An antibody Fv against the acyl-coenzyme A thioesterase PaaI

The target is the acyl-coenzyme A thioesterase PaaI from Actinomycetota, or possibly one domain of it. The site brings together its N-terminus, two helical stretches, a strand and an acidic loop. All structures and outcomes here are model predictions, and none has been measured in an experiment.

Target sequence: MQRDRASAALGMTVQVDEPGRAVVSMVVRDDMLNGFSITHGGMMFSLADTAFALACNEDDRVTVAAGADITFLKSTTAGQTLTATAVRRVISGRTGLYDVTVTDETGDAVAEFRGRSVITNRA

Starting Fv: VH: EVQLVESGGGLVQPGGSLRLSCAASGFLFWKSVIHWVRQAPGKGLEWVASIQLYFGTTYYADSVKGRFTISADTSKNTAYLQMNSLRAEDTAVYYCARGLQGGVVNDAFAYWGQGTLVTVSS VL: DIQMTQSPSSLSASVGDRVTITCRASQSISSYLAWYQQKPGKAPKLLIYSASTLQSGVPSRFSGSRSGTDFTLTISSLQPEDFATYYCQQAYSPLSTFGQGTKVEIK

Folding the sequences together gives this model.
């Protein structure tokens, strides 16, 4: 798997990296805001997707995303620290389901994300 | 089992350059963090550099910043430490290490290689 | 930089003795402190992480504790295989730092 240049450009840091569980944080910058001065939904998706990618690659088998959806629950803005917590819900055959909750610095859920993964035969 | 094997140490003159390698196996290298830690003869441990491979983010001790470059080749499961402008005080055994959690930079170092000796002497 | 001040620099003890080594952080590092054992010619070995959690395979005579920025490694009954040099390490910052080391010698 190649280096994730997009996540690096957004200033993400890994807090937890365990089989089936990952925690990634990001500080919201002014250049991540939409026209209403709240965090752009694409930035929220990127954070959740990064945590999902780390969590679903649990062993030496390469696992790729097959689909994802996000629900935005609470607006956030510049200066806030957002934390994405990804956990495995189930693996059935080669298909995995992972839930990601994005929280603000107070612990409030600001987004929920569901990712579907596929385990490849590549090592 | 997690394995780390350093190579590339040797004798080099002050001002010279040397590239160390850390060959890794037994874990997902591409999303991991690799650290370099050195120990001068008869002295304590000094952290040198780290790379978080998933993001490509690098960290350096002040004593080596601007002279050393940490990098990796994920196709070879190998990390590198390029050491330039070497000084006598860079003489040490160089270890590569991995944390308890492969992708976390702020971690205890659970896995260590055997070390490779770098001697900087005229 | 977070400085780790380790004491004593060396000590002599007999088999069976209780040995205590301390490490002080220059600022709060929460519980993100690790202890290592190193024997001559060998790489360091992780003993304790998160201030007090034993690494797998480490004998229970080793324990760690925290009081604020003061951290303690205790060997409850020193064994012949325990004479070595011990280091603390803060794992709080990406810019990791180690204590100076404590050499434990058997009388």

Numbering runs sequentially along each chain, with no antibody scheme applied. The starting Fv meets the target through the VH loops, with no steady contact from VL. In CDR-H1, VH L28 and W30 lie against the target's N57, while VH K31 forms a salt bridge with target D17. In CDR-H2, VH Y54 hydrogen-bonds to target D4, and VH F55 rests on a patch that includes target M12, V14 and T50. CDR-H3 runs beside the target's V16 and D17. Each candidate is built on and compared with the template, meaning the best design so far.

The first candidate combines VH L28I, S32A, L53W and G102R, and it is predicted to bind the target better. VH G102 only grazes target D17, whereas arginine forms a salt bridge with it, packs against D17 and P19, and hydrogen-bonds to the backbones of D17 and E58. A positive side chain plausibly suits this acidic surface. VH W53 spreads over target M1, Q2 and R3 and adds a backbone hydrogen bond to R3, which the leucine merely brushed. VH I28 keeps target D59 but lets go of N57 and D60, and VH position 32 has no steady contact in either form. Nearby contacts shift too, with VH F55 leaving target T50. No single swap can take the credit, and all four enter the template.

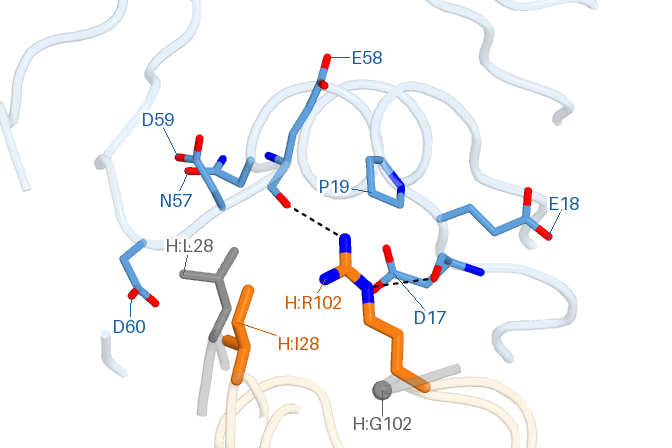
VH G102R and L28I near target D17, P19 and N57 to D60, with old side chains in gray, new ones in orange and target residues in blue. In every panel, a dashed line is a polar contact in that particular model; some don't hold up in repeat predictions, and the text doesn't count them.

Next come VH I28L, G56L, R102H and V104F, whose predicted effect on binding is strongly unfavorable. The model cannot place this Fv with confidence, so there are no new contacts to read. Histidine is shorter than arginine and mostly uncharged, and probably cannot keep the salt bridge to target D17. The swaps also add bulk at VH 56, beside target R3, and at VH 104, against target Q15. The cause cannot be singled out, and the template stays.

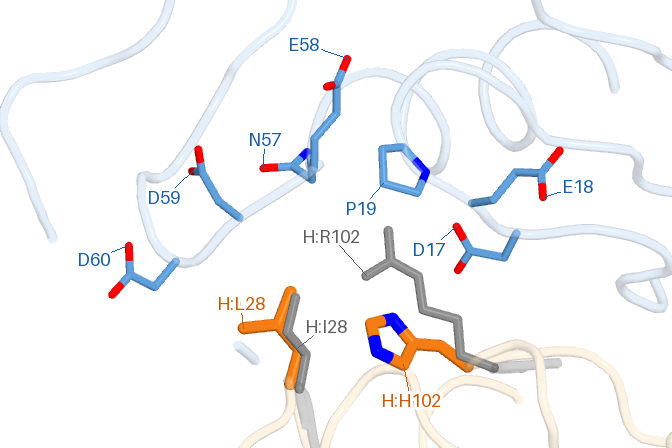
VH R102H and I28L near target D17 to P19 and N57 to D60.

Taken alone, VH Q101R is expected to bind more tightly than the template. The glutamine brushes target Q15 and V16, and the arginine brushes only Q15. Elsewhere VH F55 regains target T50, while VH W53 and R102 lose their hydrogen bonds to the backbones of target R3 and E58. These contacts do not explain the gain well, although extra positive charge near an acidic site could help. The swap is carried forward.

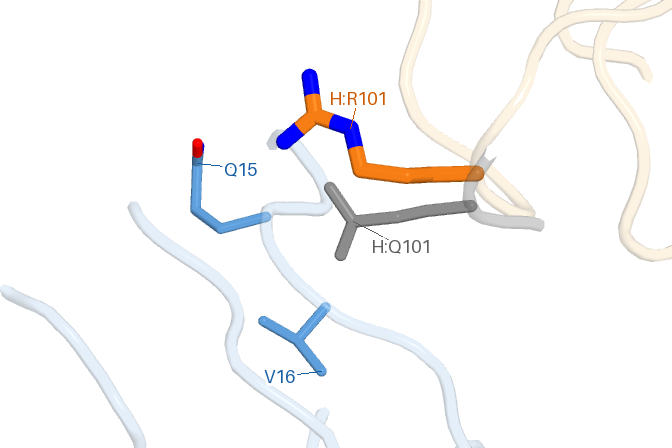
VH Q101R beside target Q15 and V16.

The VH I28N variant is predicted to bind much worse. Isoleucine packs against target D59, while asparagine makes only glancing contact with D59 and D60. A nonpolar side chain may cover this loop edge better, or help shape CDR-H1, but the contact change is small for so large a drop. The return of the hydrogen bond between VH W53 and target R3 does not compensate, and I28 stays.

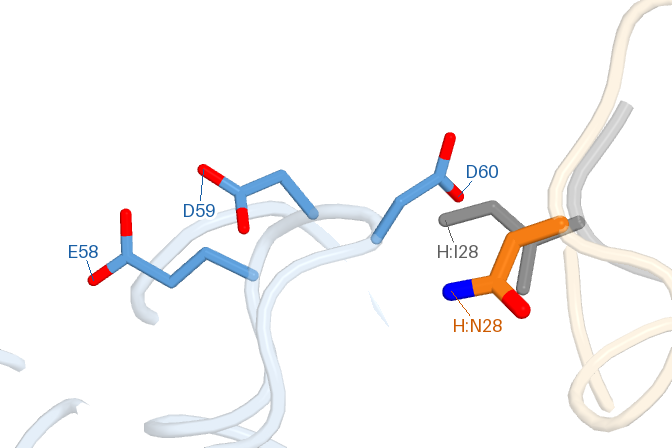
VH I28N beside target E58, D59 and D60.

For VH Y54T, F55Q, G56K and G103R together, the computed effect is strongly unfavorable, and no reliable binding mode emerges. In the template, VH Y54 packs against target M1, R3, D4 and L54 and shares a backbone hydrogen bond with D4. VH F55 covers target D4, S7, A8, M12, V14 and T50. Replacing both rings with smaller polar groups probably strips away much of that packing, though the two glycine swaps may also contribute. None is kept.

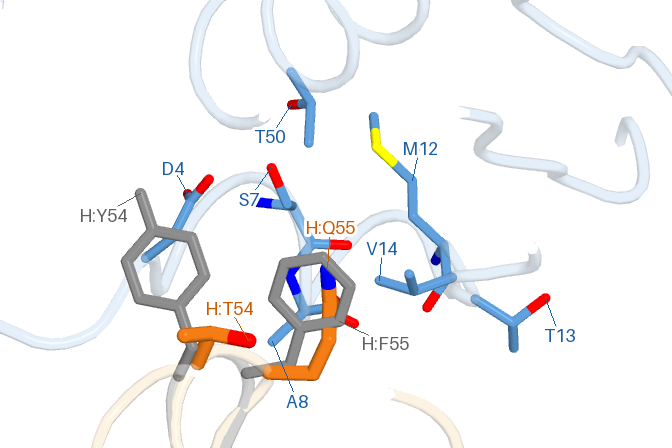
VH F55Q and Y54T laid onto the earlier design's pose, with target D4, S7, A8, M12 to V14 and T50.

On its own, the reversion VH W53L is expected to bind about as tightly as the template. The tryptophan's packing on target M1, Q2 and R3 shrinks to a light touch on R3. VH Y54 recovers a hydrogen bond to target D4 but stops packing on R3, and VH F55 loses D4. The broad tryptophan contact thus seems dispensable in this background, a reminder that more contact need not mean a better design. With nothing gained, the template keeps W53.

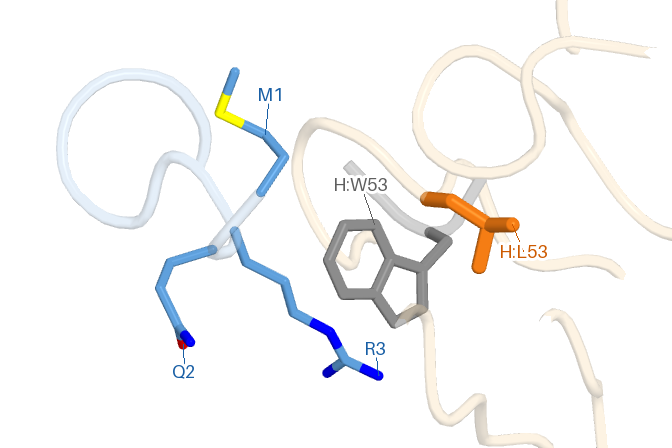
VH W53L against target M1, Q2 and R3.

The VH G56K variant is predicted to bind far worse, and the model finds no dependable placement for it. The glycine hardly touches target R3, so little direct contact is at stake. CDR-H2 may need a backbone shape that glycine adopts easily, or there may be no room for a side chain. Repulsion from target R3 could add to the cost. This swap is enough by itself to upset the modelled complex, so the earlier candidate containing it says little about its other swaps. Glycine stays.

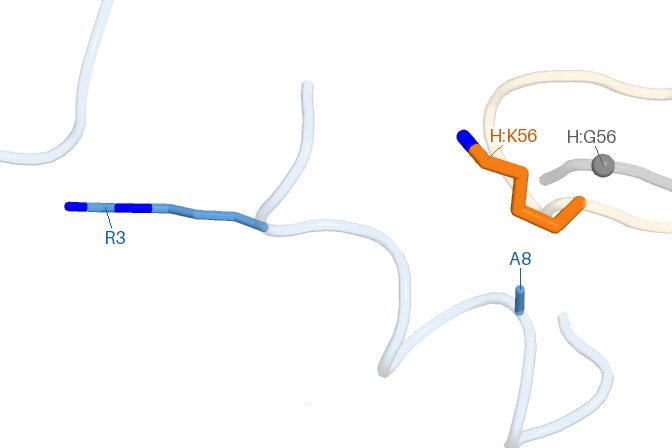
VH G56K near target R3 and A8.

With VH Y54E, the predicted effect on binding is severely unfavorable. The Fv no longer has a well-defined position on the target. Glutamate removes the ring that lies against target M1, R3, D4 and L54, and would put a negative charge close to D4. Either change could be responsible, and the template is unchanged.

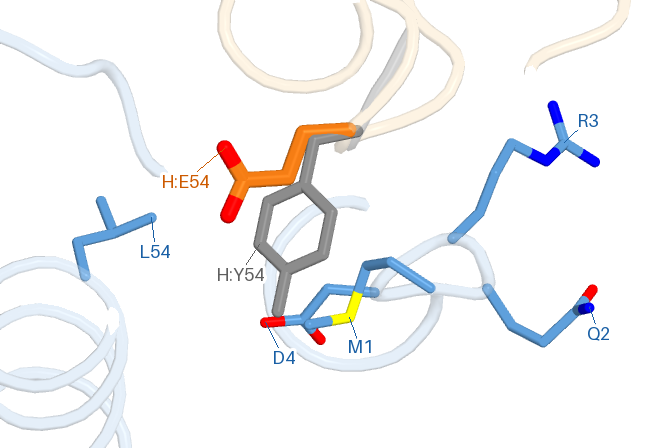
VH Y54E laid onto the earlier design's pose, with target M1 to D4 and L54.

As a single swap, VH F55Y is expected to bind much less tightly than the template. It adds only a hydroxyl, yet the model cannot settle on a complex. The phenylalanine sits among target A8, M12, V14 and T50, a largely nonpolar pocket. The likely reading is that the hydroxyl either does not fit or is buried without a hydrogen-bond partner. F55 is retained.

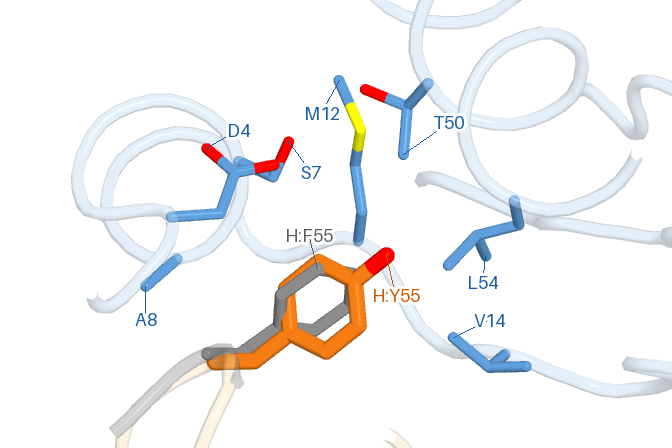
VH F55Y among target D4, S7, A8, M12, V14, T50 and L54.

The variant carrying VH K31R, Y54S, F55I and G56N is predicted to bind far worse, again without a trustworthy placement. In the template, VH K31 pairs with target D17 and hydrogen-bonds to the backbones of target L54 and N57. Arginine keeps the charge but changes the geometry. Isoleucine keeps VH 55 nonpolar without the flat ring, and the other swaps remove the tyrosine and the glycine. Since VH 54, 55 and 56 have each proved sensitive alone, this candidate offers no verdict on K31R. All four are dropped.

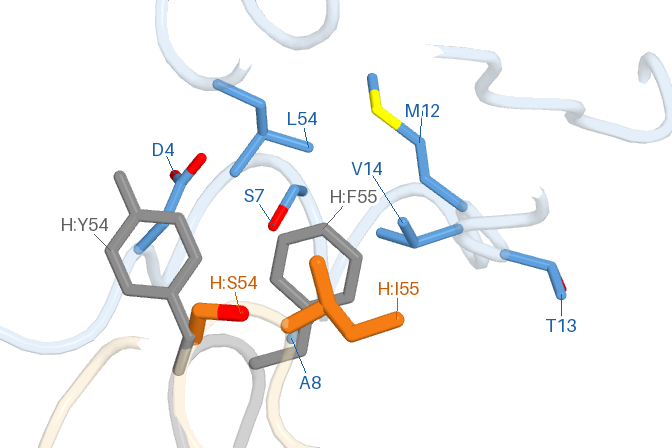
VH F55I and Y54S near target D4, S7, A8, M12 to V14 and L54.

For VH R101H, the computed effect on binding is about neutral. The arginine's faint contact with target Q15 disappears, and histidine makes no steady contact of its own. That weakens the idea that a full positive charge explains the earlier gain over glutamine. Any benefit at this position may be indirect, perhaps through the shape of CDR-H3. The template keeps R101.

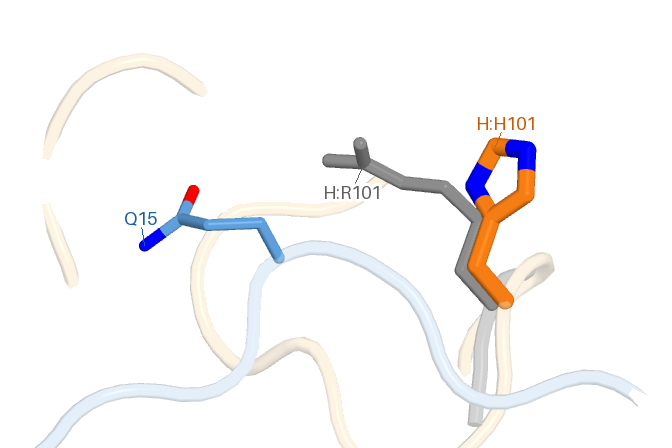
VH R101H beside target Q15.

Taken alone, VH Y54R is expected to bind far less tightly than the template. Arginine could in principle pair with target D4, but no convincing complex forms in the model. With both charge signs faring badly, loss of the tyrosine's packing on the target's N-terminus and L54 looks a better explanation than repulsion from D4. The swap is discarded.

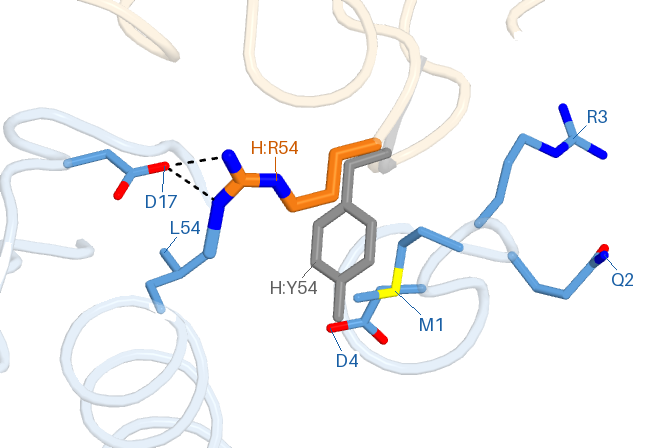
VH Y54R near target M1 to D4, D17 and L54.

The VH Y54K variant is predicted to bind much worse, and its position on the target is likewise unresolved. Lysine has a long aliphatic stem, but it offers no flat face to target M1, R3, D4 and L54. The three charged replacements together suggest a need for an uncharged ring, though no other aromatic residue has been tried here. Y54 stays.

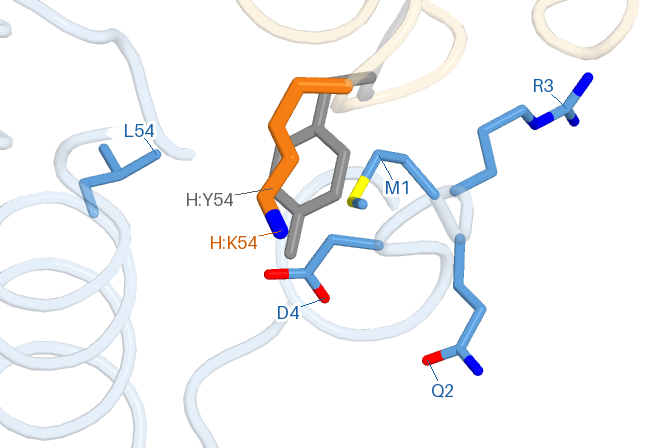
VH Y54K near target M1 to D4 and L54.

Combining VH Y54E, F55D, G56F and R102E has a strongly unfavorable predicted effect, with no credible docked arrangement. Y54E already does this alone. In addition, aspartate would bring a charge into the nonpolar pocket around target M12 and V14, phenylalanine replaces the sensitive glycine, and glutamate at VH 102 would face target D17 with like charge. Their separate costs are unknown, and the template stands.

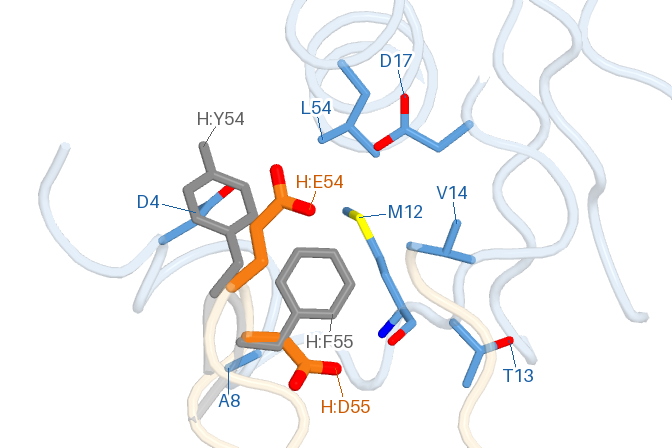
VH F55D and Y54E laid onto the earlier design's pose, with target D4, A8, M12 to V14, D17 and L54.

By itself, VH G103M is expected to bind far more tightly than the template. The glycine only skims target V14, while methionine packs against V14, D17 and L54. Its flexible nonpolar side chain appears to fill vacant space next to the patch held by VH Y54 and F55. VH F55 gives up target A8, and VH R102 loses its salt bridge and backbone hydrogen bond with target D17 while regaining a bond to the backbone of E58. The new packing seems to outweigh those losses, and the swap is adopted.

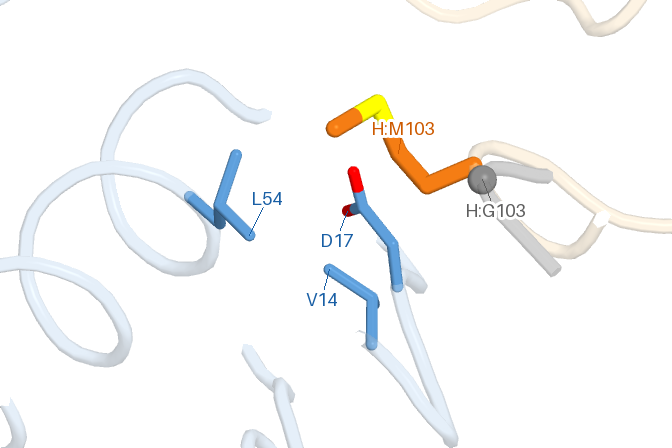
VH G103M against target V14, D17 and L54.

That candidate is the best design overall. It carries VH L28I, S32A, L53W, Q101R, G102R and G103M with VL unchanged. Its interface is modelled with confidence, and it is predicted to bind far better than the starting Fv.

Final Fv: VH: EVQLVESGGGLVQPGGSLRLSCAASGFIFWKAVIHWVRQAPGKGLEWVASIQWYFGTTYYADSVKGRFTISADTSKNTAYLQMNSLRAEDTAVYYCARGLRRMVVNDAFAYWGQGTLVTVSS VL: DIQMTQSPSSLSASVGDRVTITCRASQSISSYLAWYQQKPGKAPKLLIYSASTLQSGVPSRFSGSRSGTDFTLTISSLQPEDFATYYCQQAYSPLSTFGQGTKVEIK

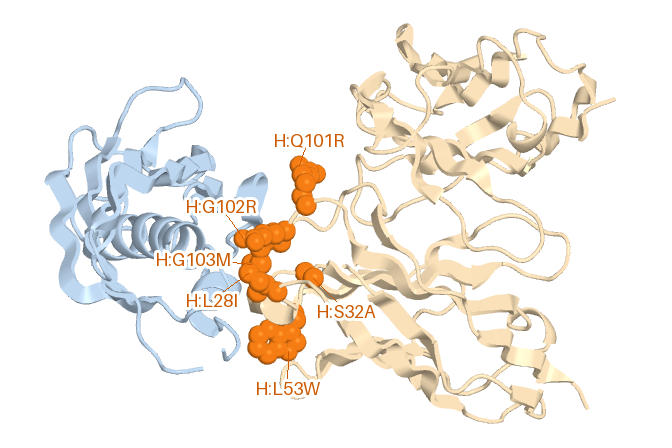
The whole final complex, with the target in pale blue, the Fv in pale orange and side chains that differ from the start as orange spheres.

The predictions favor a binder that covers the target's nonpolar patch around M12, V14, T50 and L54 and the adjoining N-terminus. That means tyrosine at VH 54, phenylalanine at VH 55, and methionine at VH 103 reaching toward target V14 and L54. Glycine is preferred at VH 56, and isoleucine is strongly preferred to asparagine at VH 28. Along the acidic edge, the best model has VH K31 paired with target D17 and VH R102 against D17, P19 and the E58 backbone, although neither residue is tested alone. There is more freedom at VH 53, where leucine matches tryptophan, and at VH 101, where histidine matches arginine. The predictions argue against a charge at VH 54, even one added hydroxyl at VH 55, and lysine or probably any bulky side chain at VH 56.